Editing a nanobody against a KIB1-4 beta-propeller protein

The target was a KIB1-4 beta-propeller domain-containing protein from Brassicaceae, possibly just one domain of it. The site consisted of strands and loops that mixed hydrophobic side chains with charged ones, many of them acidic.

Target sequence: MQRSTTLESAKAMHSTLIQRPKTGSPLLMLSSEKDGCRCNSVYNPEDGRVYEPKSDFSGYRFLGSSGKWFLVVDSRMKLYIIDVFSEKRIELPPLESFKGSLFKILRDGEENVKHMQMADNDPFRDEFPHAAEDLRGRLWVEDKNGNYVVVWQFEKNQFLGFCRTGDDHYREIPTQLEVQRELRGLYDMVLKGYNLYVFATREFIRHLDLSGQDEDGFKDVSEKHRLPMWMPRLTMKERC

Starting nanobody (VHH): EVQLVESGGGLVQAGGSLRLSCVASGITIKGRALAWYRQPPGNERDWVATIAKYITIYADSVKGRFTVSRDNAKNTLYLQMNSLEPEDTATYYCWDLRAEIWGQGTLVTVSS

Predicted starting complex, target first:
């Protein structure tokens, strides 16, 4: 019988990549309720200890981490990179600064945003509201110099936004109509340094270099670095 | 600086054809989402067509009569208009979806 299925192998590799932020001790934000009060703690897996931050960060939803840094969103849909111990905070561009082509983002009151997308016969007719709980993200911070990459998505949506150190806006990474038909999709992603791996389908992984200097800010480099497809060929055919 | 310059408008009789051009500078049009709009005299601007990297879509009123294309070497977007009707009389604009920049427009007049 065949060894592990293609889906199982891809999920195992994918899970491993998600759990491995580079360099330094990755800190984990823990949320709990004690005596009816919500509390946040930080777990350091290198020493096995749980630490209490000096300040109350209960107003943030934590999206991801890189070393000591956390990507967070507040109740007004504003994004930050924070160090909960030093209390340093880097304010990221507002979501509505997103410069997409087939997708636009606008404020929707003080606490929400909406995106608009091209409809089949009239662009930007369809509107989709979002609140903080819809947001997902990835963070990488370079230990040596503090440079960073942030990637975000709204749950179940069809585009990604990203920015790097010093950007005043987000750029689009398309996953649907502006991508070759065979590579369309986004069921997960892994950020490792400037490298973004988009799991578009069970058979294809897009490898994007987010260090690009042009208006797009990224390059698709999959052809230069063919990703290993070590999964069983039978499982791939069965899935399709 | 992104600039879009339309040309090719003019007077044409009903049933005739005309090709509009939109020359871009400050951007590369290859694979870029661009659109044509038109503004009939005394009316609001209407969407005509959008071309993106892998799709092209048209307003119902122009399907089968209008075709959008691009020449990457000339960095130019085209609108081929066939079977023109007096209702197609308008100033035609190209629009860059990402930069949200309009051209200055080119007038098309279709006489009966």
């Amino acid at each position: 019988m065949q060894r592990s299925t293609t889906l199982e192998s891809a999920k195992a590799m994918h899970s491993t990549l998600i759990q491995r932020p580079k360099t330094g001790s990755p800190l984990l934000m823990l949320s709990s309720e004690k005596d009816g009060c919500r509390c946040n703690s930080v777990y350091n897996p290198e020493d096995g200890r749980v630490y209490e931050p000096k300040s109350d960060f209960s107003g943030y939803r934590f999206l991801g981490s890189s070393g000591k840094w956390f990507l967070v969103v507040d109740s007004r849909m504003k994004l930050y990179i924070i160090d909960v111990f030093s209390e340093k905070r880097i304010e990221l561009p507002p979501l509505e600064s997103f410069k997409g082509s087939l997708f636009k983002i606008l404020r929707d009151g003080e606490e929400n945003v909406k995106h608009m997308q091209m409809a089949d016969n009239d662009p930007f007719r369809d509107e989709f509201p979002h609140a903080a709980e819809d947001l997902r993200g990835r963070l990488w911070v370079e230990d040596k110099n503090g440079n960073y990459v942030v990637v975000w998505q709204f749950e179940k949506n069809q585009f990604l936004g990203f920015c790097r150190t010093g950007d005043d806006h987000y750029r689009e990474i398309p996953t649907q109509l502006e991508v070759q038909r065979e590579l369309r999709g986004l069921y997960d992603m892994v950020l490792k340094g400037y490298n973004l791996y988009v799991f578009a389908t069970r058979e294809f992984i897009r490898h994007l270099d987010l260090s690009g200097q042009d208006e797009d800010g990224f390059k698709d480099v999959s052809e230069k670095h063919r990703l290993p497809m070590w999964m069983p060929r039978l499982t791939m055919k069965e899935r399709c | 600086e992104v600039q879009l310059v339309e040309s090719g408008g003019g007077l044409v009789q009903a049933g005739g054809s005309l090709r509009l051009s939109c020359v871009a500078s400050g951007i590369t049009i290859k694979g870029r989402a661009l659109a044509w709009y038109r503004q009939p005299p005394g009316n609001e601007r209407d969407w005509v067509a959008t071309i993106a990297k892998y799709i092209t879509i048209y307003a119902d009123s122009v399907k089968g009569r209008f075709t959008v294309s691009r020449d990457n070497a000339k960095n130019t977007l085209y609108l081929q208009m066939n079977s023109l009707e007096p209702e197609d009389t308008a100033t035609y604009y190209c629009w860059d979806l990402r930069a949200e920049i309009w051209g200055q427009g080119t007038l098309v007049t279709v006489s009966s």

Nothing here was measured: the structures were predicted, and each effect on binding was a computed judgment of the modelled interface. Numbering runs sequentially along each chain, without an antibody scheme.

At the start, the binder's CDR2 lay against target M118 and the stretch from L177 to Q180, while framework W47 met target N121, D122 and P123. CDR3 touched target K99, S101, L102 and F124. Binder R32 and R98 formed salt bridges with target E215 and D216, respectively. This nanobody was the first running best.

The first design made the edit T50Y in CDR2, where the threonine rested against target M118. It ranked far worse. No reliable pose emerged, so there were no new contacts to inspect, but a tyrosine ring may have been too large for the space.

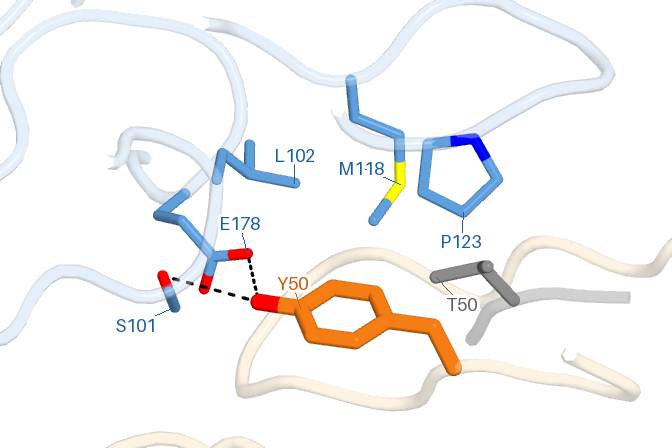
T50Y, with the old side chain in gray, the new one in orange, and target S101, L102, M118, P123 and E178 in blue. In every panel, a dashed line is a polar contact in that particular model; the description keeps to bonds found in a majority of the models.

T50S trimmed the same threonine beside target M118, keeping its hydroxyl and removing its methyl group. This was predicted to impair binding severely, and the binder's placement was again uncertain. Since both larger and smaller residues fared badly, the position probably depended on threonine's compact, branched shape.

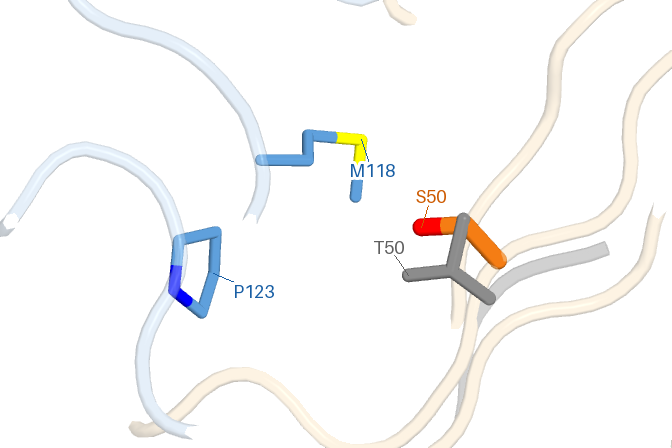
T50S beside target M118 and P123.

In CDR3, L97F replaced a leucine that touched target S101, L102 and F124. The edit was predicted to be harmless but brought no gain, so the running best stood. The ring kept target S101 and L102 and traded F124 for M118. Meanwhile binder I57 lost target M118 and binder W95 lost target F124, so gains and losses may have cancelled.

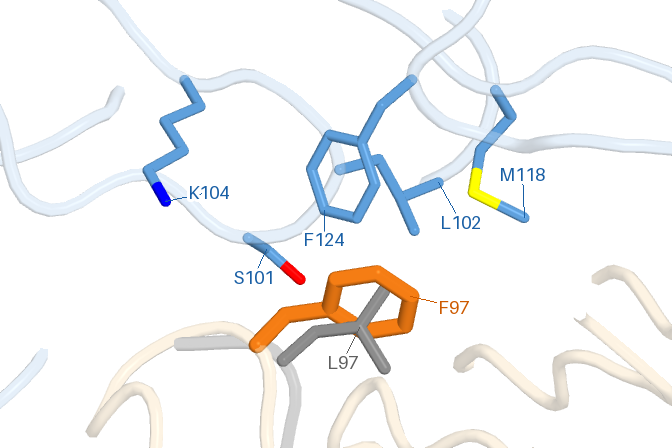
L97F among target S101, L102, K104, M118 and F124.

The next design paired T50P with R98Q. The threonine had contacted target M118, and the CDR3 arginine had lain along target K99 and E215 while pairing with D216. Predicted binding diminished sharply, with no dependable pose. Proline can disrupt a strand and glutamine cannot form a salt bridge, so either edit could have contributed.

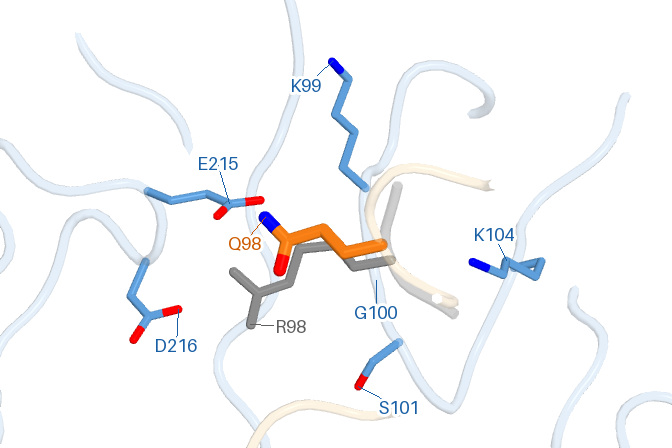
R98Q laid onto the earlier pose, near target K99, E215 and D216.

Another design combined I57Y, at a CDR2 isoleucine touching target M118, with L97F, at the leucine against target S101, L102 and F124. It ranked better and became the running best.

The binder shifted. Its Y57 met target D120, while F97 settled among target L102, F103, K104, M116, Q117 and M118 and made a backbone hydrogen bond to K104. Binder A52 reached target L102, and binder K53 gained backbone hydrogen bonds to target S101 and E178, although R32 lost its salt bridge. Because L97F alone had been neutral, the tyrosine probably helped favor a pose that seated the phenylalanine against the target's strands. I57Y was not tested by itself.

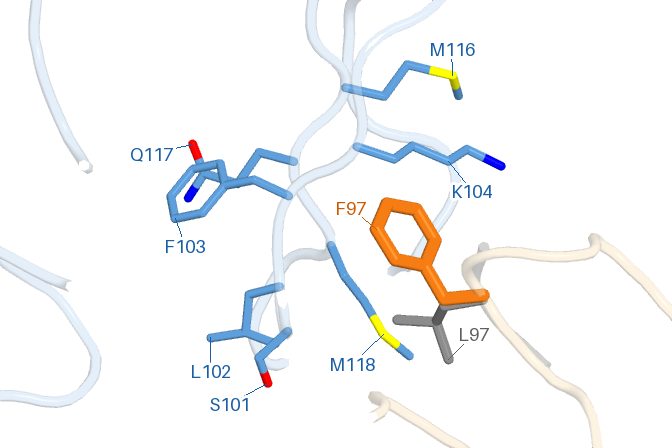
L97F with the old binder laid onto the new pose, among target L102, F103, K104, M116, Q117 and M118.

With both edits carried forward, Y57M exchanged the tyrosine on target D120 for a flexible methionine. The design ranked worse. M57 only grazed D120, and the pose moved: the new contacts of binder A52 and K53 disappeared, and binder R32 paired with target E215 again. This partial return to the starting contacts suggested that the ring helped hold the shifted pose in this background.

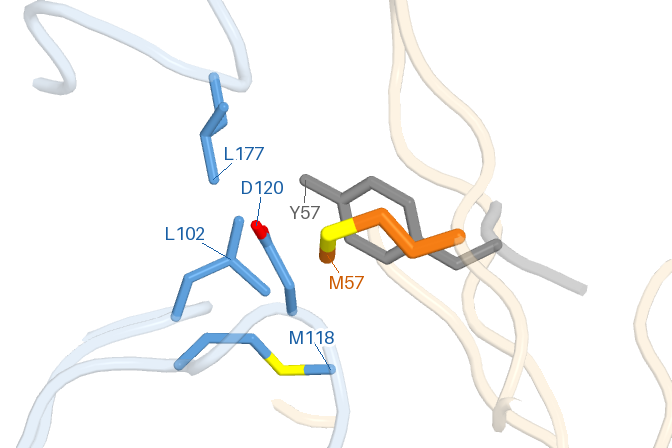
Y57M near target L102, M118, D120 and L177.

R98Q was then tried alone. In the running best, the arginine lay against target K99 and made backbone-mediated hydrogen bonds with G100 and K104. The edit was predicted to be harmful. Glutamine bonded to the backbone of target G100, S101 and F103, but the K99 and K104 contacts went, as did a hydrogen bond from binder Y54 to target D216. Here the losses apparently outweighed the new bonds.

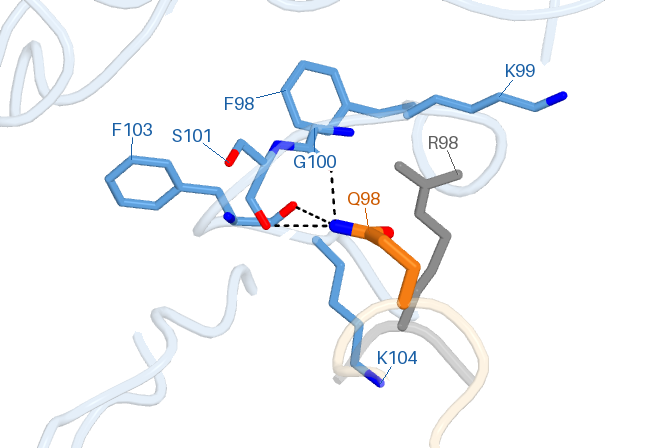
R98Q beside target K99, G100, S101, F103 and K104.

G31S and F97L came together. The CDR1 glycine had only brushed target G100 and S101, whereas the phenylalanine spanned target L102 to K104 and M116 to M118. The pair was predicted to diminish binding greatly. S31 made a faint contact with target D216, L97 retained only M118, and binder E100 came off target K104. Loss of the broad aromatic surface seemed the likelier cause, though the two edits were not separated.

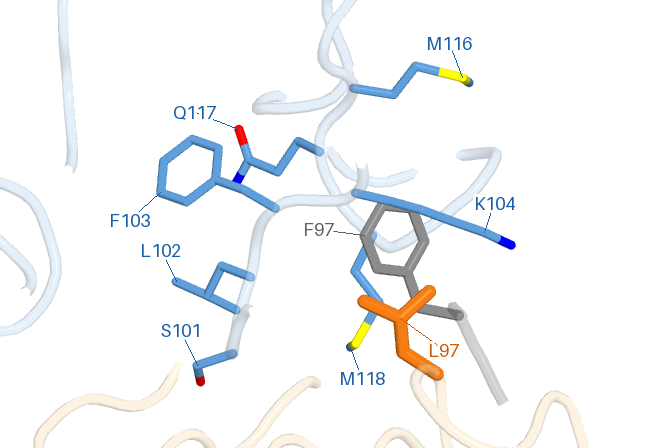
F97L among target L102, F103, K104, M116, Q117 and M118.

K53R changed a CDR2 lysine that had a salt bridge to target D216 and backbone hydrogen bonds to S101 and E178. It was predicted to improve binding and joined the running best. Arginine kept those interactions and added a hydrogen bond to the backbone of target K99, while binder K30 came against target E215. Its guanidinium group has more hydrogen bond donors than lysine's amine, which plausibly suited a spot offering both an acid and backbone carbonyls.

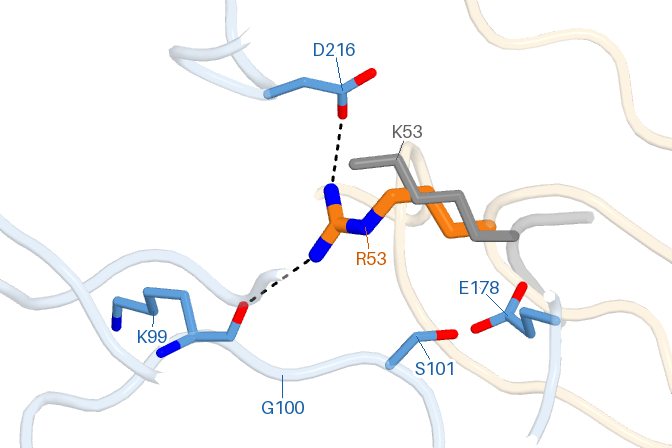
K53R with target K99, G100, S101, E178 and D216.

Next door, Y54W replaced a tyrosine that rested on target P174 and E178, with a backbone hydrogen bond to E178 and another hydrogen bond to D216. This design ranked better and took over as the running best. Tryptophan preserved all of that and also reached target S101, E172 and F218, while binder R53 gained a bond to the backbone of target E215. The larger indole probably covered more surface while still supplying a donor for the aspartate.

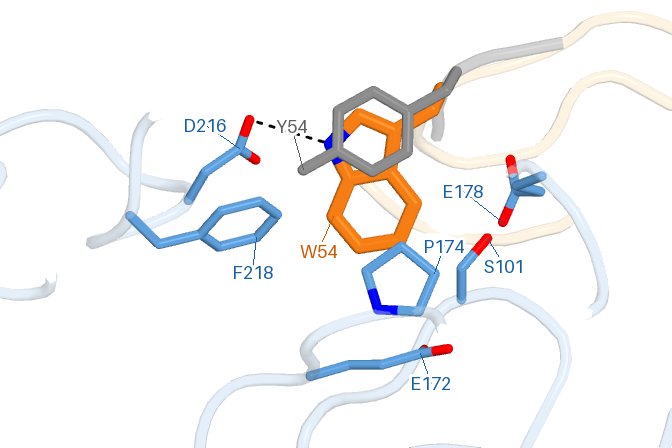
Y54W among target S101, E172, P174, E178, D216 and F218.

A35M lengthened a CDR1 alanine that was just within reach of target M118. The edit was predicted to impair binding. The methionine did contact M118, but binder T50 lost its hold on that residue, and binder R53 no longer lay against target S101. The longer side chain seems to have displaced existing packing.

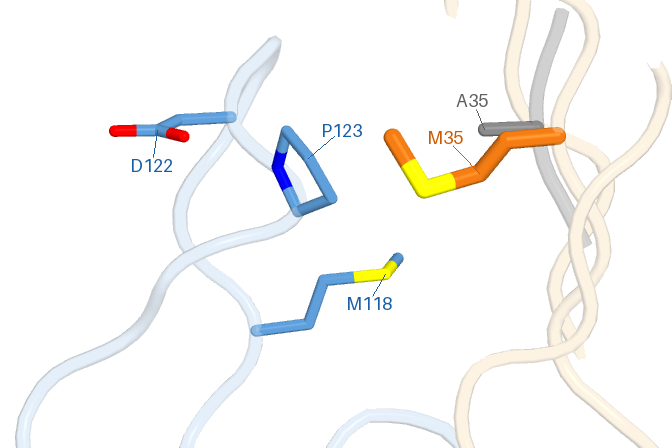
A35M near target M118, D122 and P123.

Y57M and R98Q were then combined. By now the tyrosine only skimmed target L102, L177 and E178, while the arginine still engaged K99, G100 and K104. Together they were predicted to be harmless, and the running best stayed unchanged. M57 lay against target L102 and D120, and Q98 bonded to the backbone of G100 and F103 while both touching and bonding to K104. These contacts may have offset small losses at binder R53 and I55.

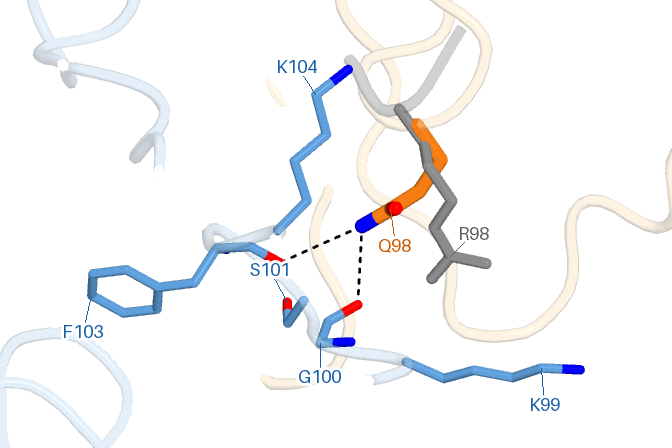
R98Q in the paired design, with target K99, G100, S101, F103 and K104.

Y57M alone removed the same lightly engaged tyrosine, leaving binder R98 in place. It ranked far worse. The methionine scarcely reached target A119, and the binder moved, regaining the starting salt bridges of its R32 and R98 while A52 left target L102 and R53 left target S101. One possibility is that, without the tyrosine, R98 drew the binder toward its old pairing with target D216, as glutamine could not. The tyrosine's own sparse contacts did not explain so large a drop.

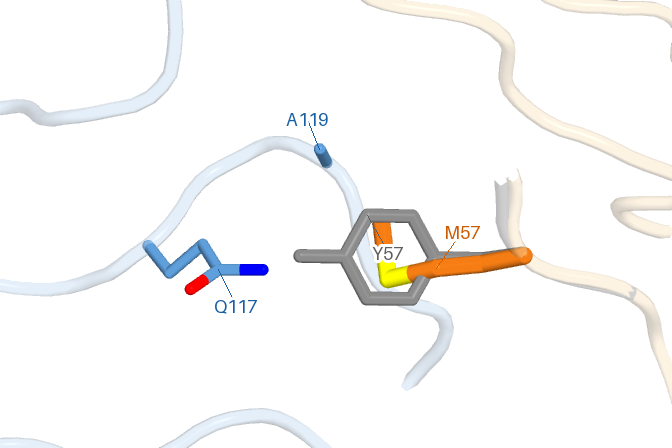
Y57M with the old binder laid onto the new pose, near target Q117 and A119.

R53H and W54L changed two CDR2 neighbors at once. The arginine had engaged target S101, E178, E215 and D216, and the tryptophan had covered the patch around P174 and F218. The combination was predicted to be very harmful and gave no trustworthy pose. Histidine is shorter and mostly uncharged, and leucine lacks both the ring and its donor, so either loss might have mattered.

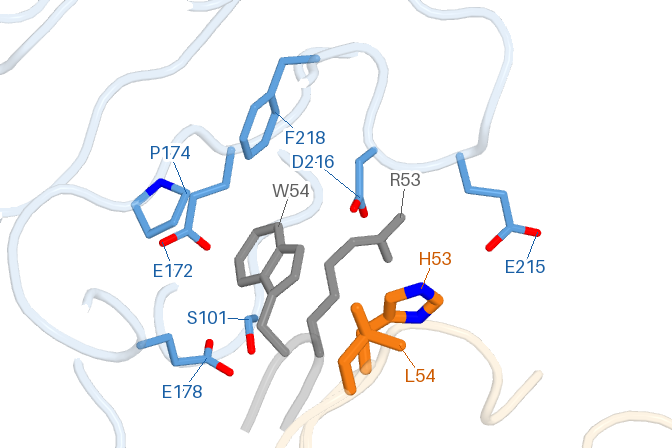
R53H and W54L laid onto the earlier pose, with target S101, P174, E178, E215, D216 and F218.

R98Q returned as a single edit, now alongside binder R53 and W54, again replacing the arginine at target K99, G100 and K104. It ranked about level with the running best and was not adopted. Glutamine lay against target K104 and kept the backbone hydrogen bond to it. That bond survived in both neutral R98Q designs and was missing in the earlier single edit, so it may have mattered more than the charge.

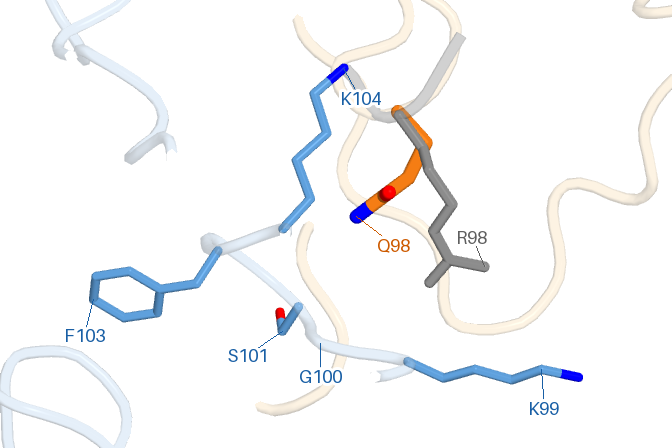
R98Q alone, with target K99, G100, S101, F103 and K104.

A52K put a long, charged side chain where a CDR2 alanine sat against target L102. Predicted binding fell steeply, and the binder could not be placed with confidence. A close hydrophobic contact probably left neither room for lysine nor a partner for its charge.

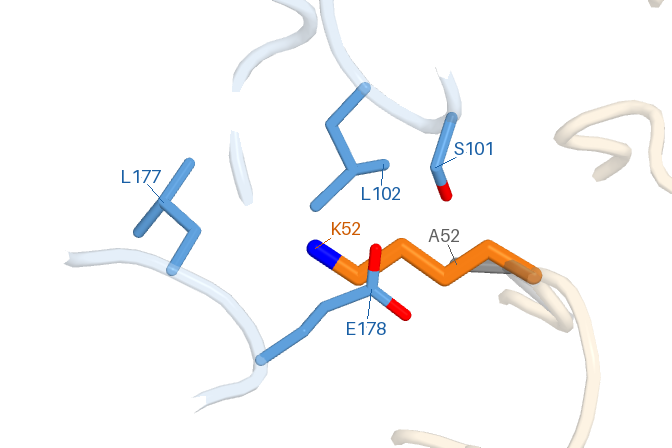
A52K laid onto the earlier pose, near target S101, L102, L177 and E178.

R32G removed a CDR1 arginine that no longer had any consistent contact with the target. Predicted binding hardly changed, and the edit was not kept. The glycine just brushed target S101, and binder R98 lost its packing against target K99. The arginine had apparently become dispensable in the shifted pose.

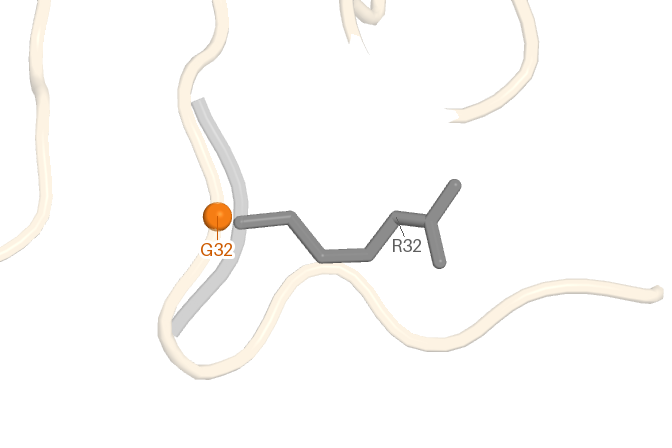
R32G, with no target residue close enough to be drawn.

The best design overall carried K53R, Y54W, I57Y and L97F. It ranked far better than the start, and its interface was predicted with confidence.

Final sequence: EVQLVESGGGLVQAGGSLRLSCVASGITIKGRALAWYRQPPGNERDWVATIARWITYYADSVKGRFTVSRDNAKNTLYLQMNSLEPEDTATYYCWDFRAEIWGQGTLVTVSS

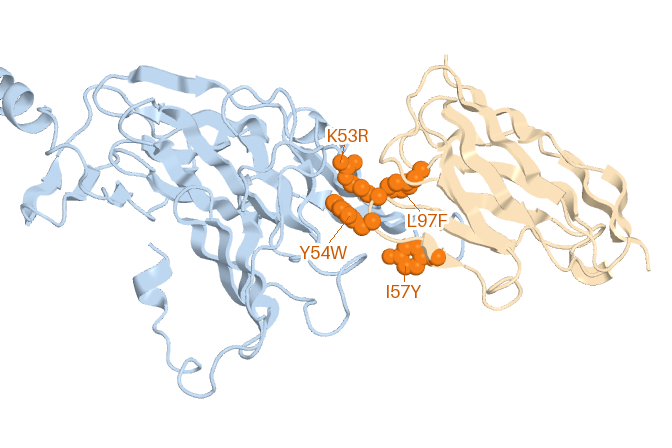
The final complex, with the target in pale blue, the binder in pale orange and the side chains that differ from the start as orange spheres.

The predictions favored a binder with an aromatic anchor in both CDR2 and CDR3. Phenylalanine at binder position 97 covered the target strands around F103, K104 and M118, supported by binder W95 and by salt bridges from binder E100 to target K104 and R125. Tryptophan at 54 covered target P174 and F218, while arginine at 53 supplied a positive charge for target D216. Binder residues 53 to 55 also made backbone hydrogen bonds to target E178.

Around those anchors, the predictions favored compact binder residues: threonine at 50 and alanine at 35 beside target M118, and alanine at 52 against target L102. Tyrosine was the safer choice at 57, apparently for its effect on the pose, since methionine was tolerated only together with R98Q. In the final background, position 32 accepted glycine and 98 accepted glutamine. The changes to avoid, by these predictions, were long side chains at 35 or 52, replacement of T50, and combinations that shrank the anchors at 53, 54 or 97.